Scientist: The target is a glycosyl transferase from Bacillus, or possibly one domain of it.

Target sequence: MKKALYINIGGEGHLNPTLGLVHDLVQRGDNIVYYSSNDFEEKIKKAGAQFRPINQEAQRELSETMNLMTSHPQEYLLHFLHAMERITDSIFEETSKETYDYILYDAQSLPGKWVAYFYGNHN

Starting binder: MSDDDRRRLTFRLAPSLDGGGYVAAWYDADDEDAAERAAPADITLDDLDRFLDLLADNDPEGLADFLDELAERADPDPPYSPAVIEGVVYL

Computed backbone of the complex, before any changes:
């Protein structure tokens, strides 16, 4: 039996493909801890994973600045990077003291890549 | 006590757009030459099950053999699915 971490901060279009893999892993006996938005909690639990929410303030920052993406893209980028850092720090703070056999994430997820990097260095 | 450099094996999976399979690539994130050898390959559900077993069993030699088999089957066509899953295993 293995324990794994899944990190997904993308929108709904990224979620559904991940749930197929997560379901397969859970059916093989793996325990999946899945970090994502609260909007997806029920779908994640239905796939058999243990849901954990990503940082709520970072989610609000992304939501409140979404309109800047086209009008003020440089300002949006600063908010985006700040939110990614907060999500990363929050997840790593919880997971760095836990044991995981492998870490999964959407390939375009900065927090996923960063947590996997820091986890390997710390453990 | 550390066994020094725990190696990190990076892998990517995407669901096949034709259904019933995956497009997969594996490589060492710290070794660019290994990534070239692990070029994408179509895999069956049986290959995926074997991969998942190797992950579940913590079998680094079996993972290395799996990578060698994929390298023999590699197709230069890139993965087609936009929903790419990436993962890291600590060897």
């Amino acid at each position: 039996m293995k324990k794994a971490l899944y990190i997904n901060i993308g929108g709904e279009g990224h979620l559904n493909p991940t749930l197929g893999l997560v379901h397969d892993l859970v059916q093989r006996g793996d325990n999946i801890v899945y970090y994502s938005s609260n909007d997806f909690e029920e779908k994640i639990k239905k796939a058999g994973a243990q849901f954990r929410p990503i940082n709520q303030e970072a989610q609000r920052e992304l939501s409140e600045t979404m309109n800047l993406m086209t009008s003020h893209p440089q300002e949006y980028l600063l908010h985006f990077l700040h939110a990614m850092e907060r999500i990363t720090d929050s997840i790593f703070e919880e997971t760095s003291k836990e044991t995981y056999d492998y870490i999964l994430y959407d390939a375009q997820s900065l927090p996923g890549k960063w947590v996997a990097y820091f986890y390997g260095n710390h453990n | 006590m550390s066994d020094d450099d725990r190696r990190r094996l990076t892998f990517r999976l995407a669901p096949s757009l034709d259904g019933g399979g995956y497009v997969a690539a594996w490589y060492d994130a710290d070794d660019e030459d290994a990534a070239e050898r692990a070029a994408p390959a179509d895999i069956t559900l049986d290959d995926l099950d074997r991969f998942l077993d190797l992950l579940a069993d913590n079998d680094p030699e079996g993972l290395a053999d799996f990578l060698d088999e994929l390298a023999e089957r590699a197709d230069p066509d890139p993965p087609y699915s936009p929903a790419v899953i990436e993962g890291v295993v600590y060897l």

Colleague: All the structures and binding outcomes here are predicted from models of the complex, not measured.

Scientist: What does mutating the binder's Ser81 to Asp do?

Colleague: Predicted binding is essentially unchanged. Neither side chain makes a lasting contact with the target from this loop, which may be why the charge is tolerated. Elsewhere, binder Leu52 gains contact with target Lys2. The starting design remains the baseline.

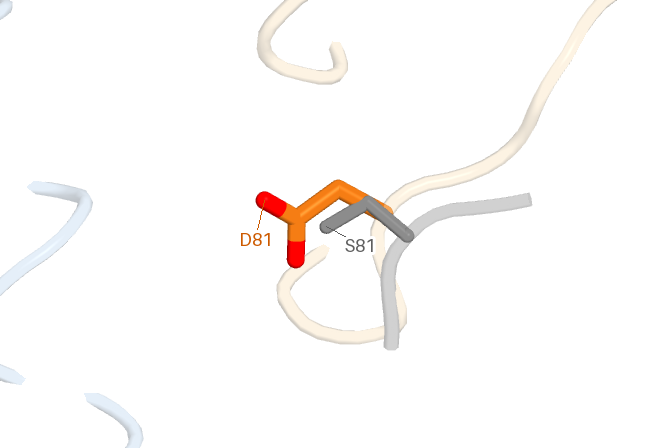
Ser81 to Asp, with the old side chain gray and the new one orange; target residues, blue in these close-ups, are too distant to appear here. Here and below, any dashes link polar atoms that lie close in one sampled model; the text goes by what most predictions agree on, which may be fewer bonds.

Scientist: What about Phe11 to Val together with Ile85 to Asn?

Colleague: This mutant ranks lower. In the baseline, binder Phe11 rests against target Leu104, and Ile85 against target Tyr6 and Leu21. Shrinking one hydrophobic side chain and making the other polar plausibly weakens that patch, but the mutant has no reliable modelled placement, and I can't separate the two effects.

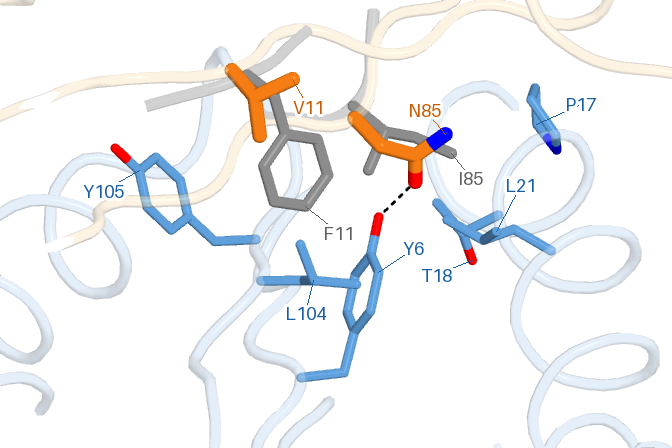
Phe11 to Val and Ile85 to Asn, with target Tyr6, Leu21 and Leu104.

Scientist: And Ile85 to Tyr with Tyr90 to Phe?

Colleague: Predicted binding is weaker, and the binder's position becomes uncertain. A ring at 85 may crowd target Tyr6 and Leu21. Meanwhile Tyr90, on the same binder strand, loses the hydroxyl that can hydrogen-bond to the backbone of target Ala116. Either change could be responsible.

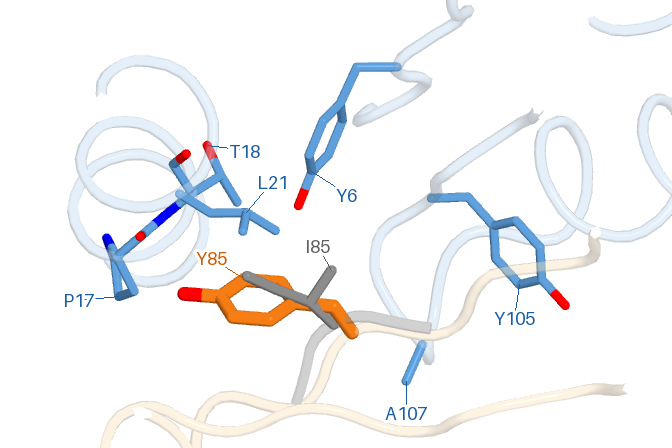
Ile85 to Tyr, with target Tyr6, Pro17, Thr18 and Leu21.

Scientist: How does Asp49 to Ala fare?

Colleague: It is predicted to be damaging. Asp49, on the binder's first helix, forms a salt bridge with target Arg28. Alanine has no charge to offer, a likely cause, though the mutant's own contacts can't be modelled reliably.

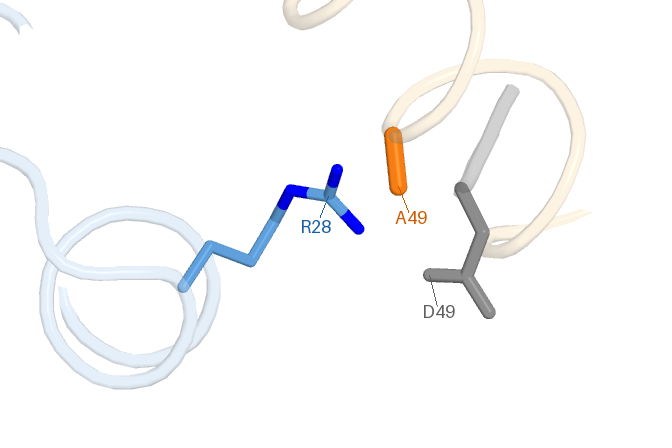
Asp49 to Ala, overlaid on the earlier pose beside target Arg28.

Scientist: And Asp49 to Glu?

Colleague: That is predicted to be tolerated, ranking about level with the baseline. Glutamate keeps the salt bridge, and its longer chain also lies against target Arg28. Charge seems to matter more than length here. The baseline keeps Asp49.

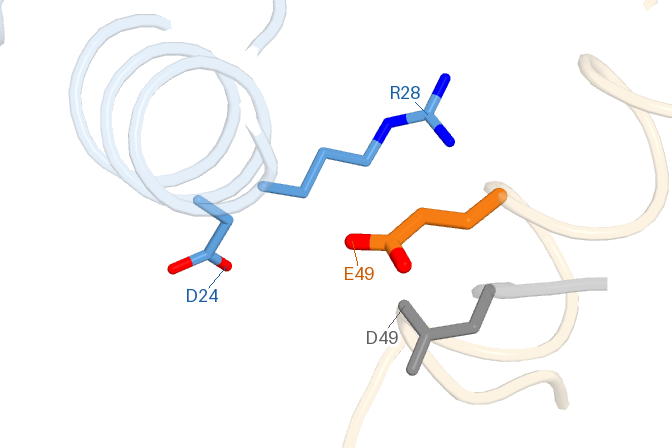
Asp49 to Glu, with target Asp24 and Arg28.

Scientist: What happens with Tyr90 to Ala?

Colleague: The modelled interface deteriorates. Besides its hydrogen bond to target Ala116, the tyrosine touches target Ile103, Tyr119 and Gly120. A methyl group can hardly replace either role, which may explain why no dependable complex emerges.

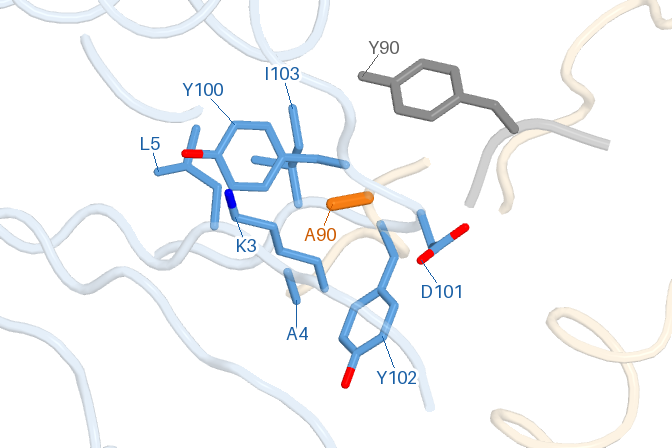
Tyr90 to Ala, overlaid on the earlier pose near target Tyr102 and Ile103.

Scientist: What about Leu52 to Tyr?

Colleague: It ranks lower. Leu52, about a helical turn from binder Asp49, leans on target Arg28. A bulkier, rigid ring may fit poorly there, but the mutant's placement is too uncertain to confirm a clash.

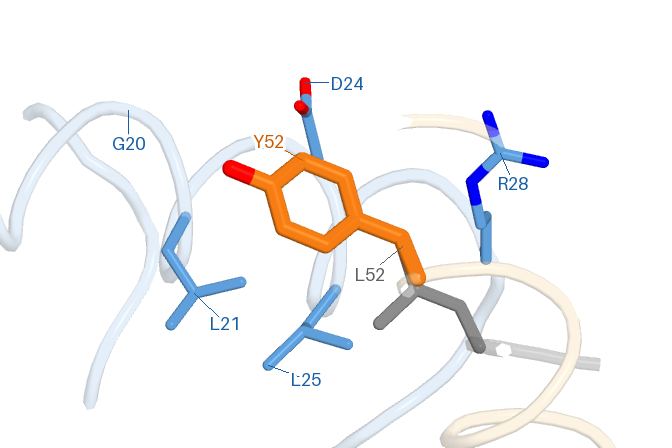
Leu52 to Tyr, with target Asp24, Leu25 and Arg28.

Scientist: And Tyr90 to Phe by itself?

Colleague: Predicted binding is reduced, with no trustworthy pose. Only the hydroxyl is removed, so the bond to target Ala116 probably matters in this baseline. It also means the earlier double mutant's decline can't be pinned on Tyr85.

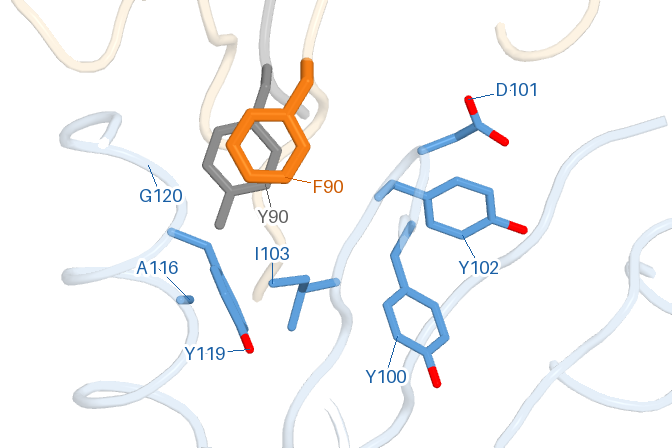
Tyr90 to Phe, with target Ile103, Ala116, Tyr119 and Gly120.

Scientist: What do Ala83 to Ser and Val88 to Leu do together?

Colleague: The modelled interface improves, and this mutant becomes the baseline. In the binder's loop, Ala83 has no lasting contact, whereas serine grazes target Asp106 and Ala107. On the neighboring strand, Leu88 keeps valine's contact with target Ala116 and reaches Tyr117, giving up Tyr105 and a backbone hydrogen bond with Ile103.

Binder Ala56 now meets target Lys2 and Asp101, and binder Asp57 forms a salt bridge with Lys2. However, binder Glu86 loses its salt bridge to target Lys113, and Tyr90 loses target Ile103 and the bond to Ala116. The binder seems to settle differently, and neither mutation can take sole credit.

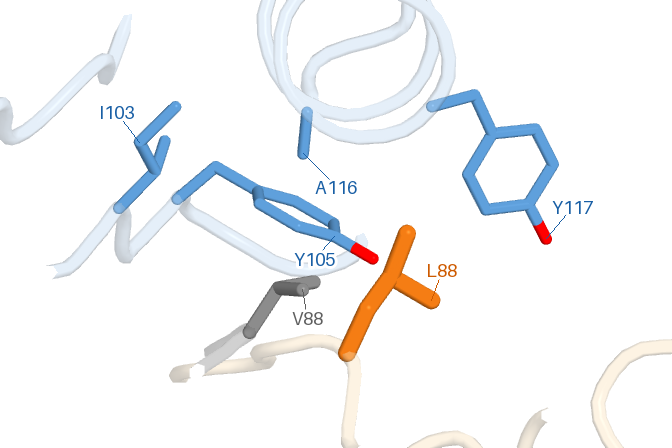
Val88 to Leu, with target Ile103, Tyr105, Ala116 and Tyr117.

Scientist: From that baseline, what does Leu48 to Phe do?

Colleague: Predicted binding is weaker. Leu48, on the binder's helix, only brushes target Leu21. The ring might crowd that spot or disturb the binder's own packing, but without a reliable pose the contacts can't say.

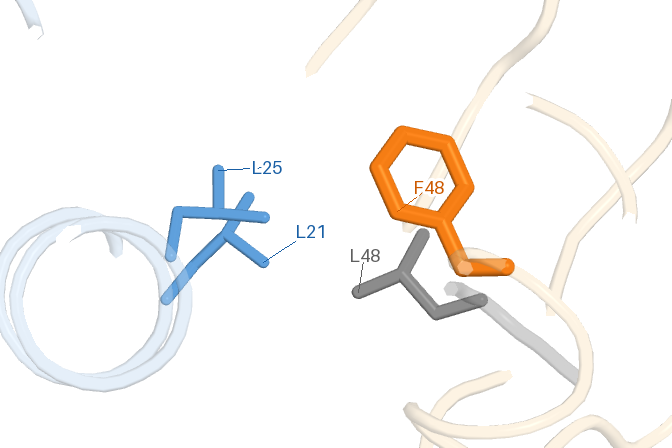
Leu48 to Phe, with target Leu21 and Leu25.

Scientist: And Ser83 to Leu?

Colleague: The mutant ranks lower and can't be placed with confidence. Serine's contact with target Asp106 and Ala107 is only glancing, so it does little to explain the drop.

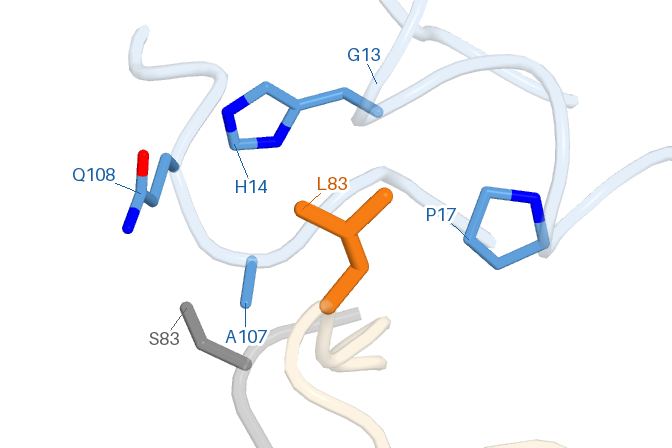
Ser83 to Leu, overlaid on the earlier pose near target Pro17, Ala107 and Gln108.

Scientist: How about Ile85 to Val?

Colleague: Predicted binding is stronger, and Val85 joins the baseline. Although a carbon smaller, valine keeps the contacts with target Tyr6 and Leu21 and adds Leu104. It remains hydrophobic and beta-branched, which suits a strand, and may let the binder sit more snugly.

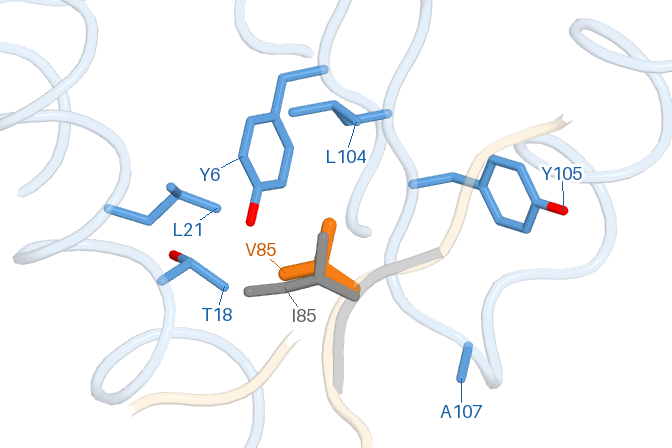
Ile85 to Val, with target Tyr6, Leu21 and Leu104.

Scientist: What about Arg8 to Tyr with Val84 to Leu?

Colleague: This mutant ranks far lower, and its binding position is unresolved. Arg8, on the binder's first strand, lies along target Tyr117 and hydrogen-bonds to Asn121, while Val84 pairs its backbone with target Ala107. Tyrosine may not reproduce arginine's flexible reach, and leucine may support the strand less well, but their shares are unknown.

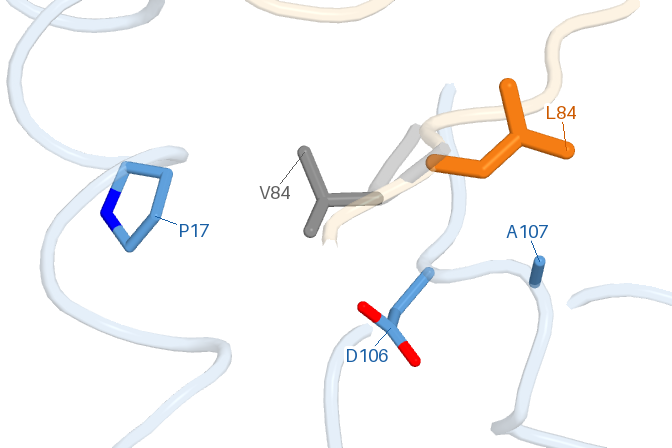
Val84 to Leu, with target Pro17, Asp106 and Ala107.

Scientist: And Ser83 to Phe?

Colleague: It is predicted to be advantageous, so Phe83 is carried forward. Serine has no persistent target contact in this baseline, and the ring just skims target Ala107. That hardly explains the gain, and hydrophobicity alone seems insufficient given the leucine result.

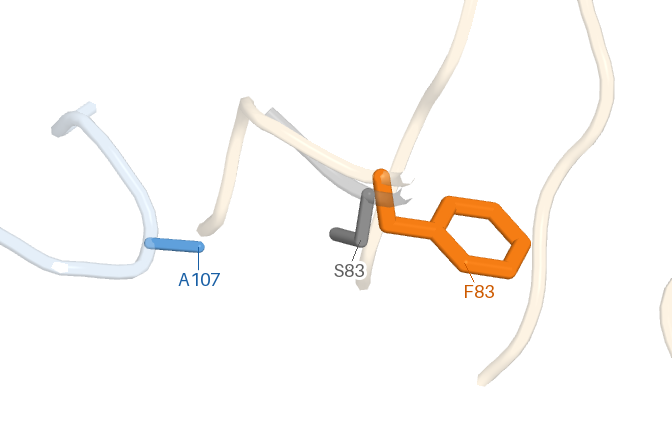
Ser83 to Phe, beside target Ala107.

Scientist: What does Arg12 to Gln do?

Colleague: Predicted binding is improved, making this the baseline. On the binder's first strand, arginine lightly touches target Ala107, while glutamine makes no lasting contact. Elsewhere, binder Asp3 now meets target Asn123. The benefit may be indirect, as the local contacts don't account for it.

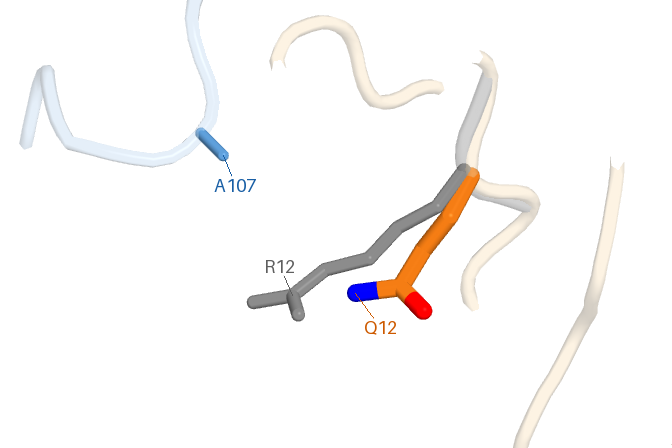
Arg12 to Gln, beside target Ala107.

Scientist: How does Asp49 to Ala fare in this baseline?

Colleague: The modelled interface deteriorates. Alanine keeps a backbone hydrogen bond to target Arg28 and rests against it, but the salt bridge is gone. Binder Leu52 shifts from Arg28 to target Leu25, and binder Asp3 loses target Asn123. With the earlier alanine and glutamate mutants, this points to the value of a negative charge.

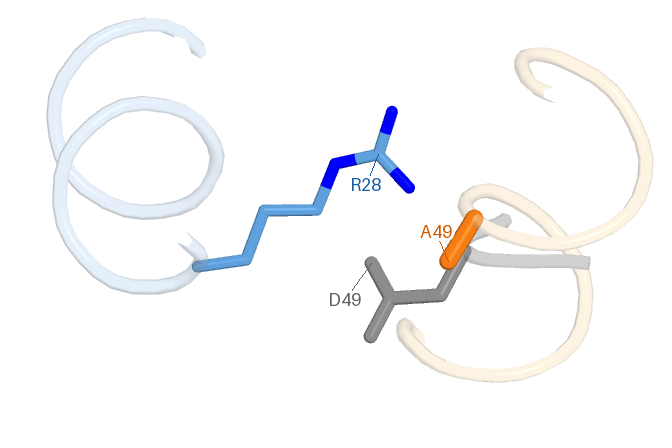
Asp49 to Ala, beside target Arg28.

Scientist: And Phe83 to Ser?

Colleague: Predicted binding is much weaker. Serine contacts target Pro17 instead of Ala107, binder Val84 gains packing against Ala107, and the contact between binder Asp3 and target Asn123 disappears. Phenylalanine seems to matter more than its light touch suggests, perhaps by shaping the loop.

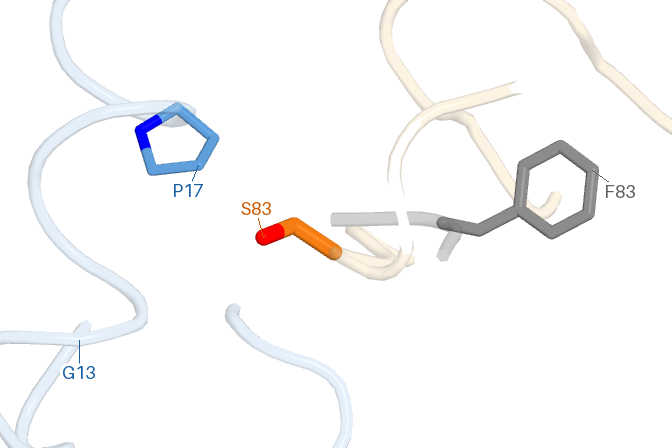
Phe83 to Ser, with target Gly13 and Pro17.

Scientist: What about Thr10 to Ile?

Colleague: It ranks lower. Threonine, on the binder's first strand, grazes target Tyr105, and isoleucine adds faint contacts with target Lys113 and Tyr117. These apparently bring little, and binder Asp3 again loses target Asn123, though the cause of the decline is unclear.

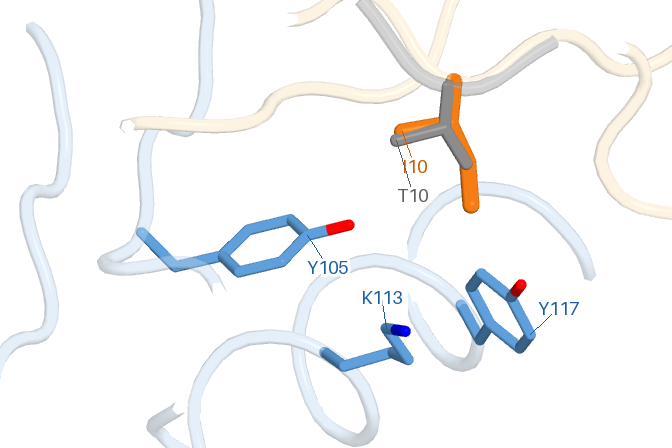
Thr10 to Ile, with target Tyr105, Lys113 and Tyr117.

Scientist: And Val85 to Phe?

Colleague: Predicted binding is sharply reduced. The ring keeps target Leu21 but trades Tyr6 and Leu104 for Pro17 and Thr18. Binder Leu13 also loses target Leu21, and binder Asp3 loses target Asn123. Phenylalanine looks too large for valine's niche, in keeping with valine outranking isoleucine.

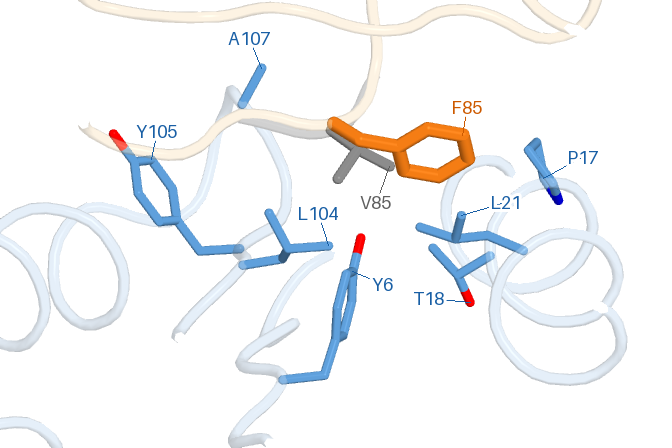
Val85 to Phe, with target Tyr6, Pro17, Thr18, Leu21 and Leu104.

Scientist: Which design comes out best overall?

Colleague: The one carrying Arg12 to Gln, Ala83 to Phe, Ile85 to Val and Val88 to Leu. It ranks far above the start, and its interface is predicted with confidence.

Final binder: MSDDDRRRLTFQLAPSLDGGGYVAAWYDADDEDAAERAAPADITLDDLDRFLDLLADNDPEGLADFLDELAERADPDPPYSPFVVEGLVYL

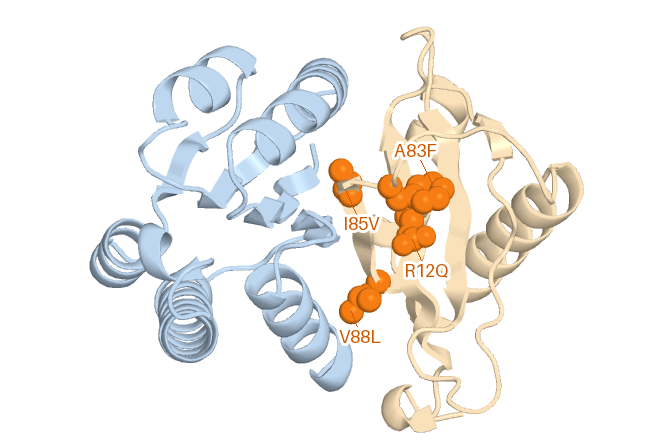
The final complex, with the target pale blue, the binder pale orange and the side chains that differ from the start as orange spheres.

Scientist: So what does this target want from a binder?

Colleague: The predictions favor a strand that pairs with the target's own, here through backbone hydrogen bonds from binder Val84 and Glu86 to target Ala107 and Tyr105. Binder position 85 needs a small, branched hydrophobic side chain for target Tyr6, Leu21 and Leu104. Leu88 covers target Ala116 and Tyr117, though its benefit is never isolated, and binder Arg8 reaches Tyr117 and Asn121. Tyrosine is preferred at 90, at least in the starting design.

On the binder's helix, the models favor an acid at 49 facing target Arg28, with leucines at 48 and 52. Binder Asp53 and Asp57 add salt bridges to target Arg28 and Lys2. At the margins, Phe83 and Gln12 are favored for reasons the contacts leave open.

The predictions argue against aromatic rings at binder positions 48, 52 and 85, losing the charge at 49, trimming Tyr90, isoleucine at 10, and serine or leucine in place of Phe83.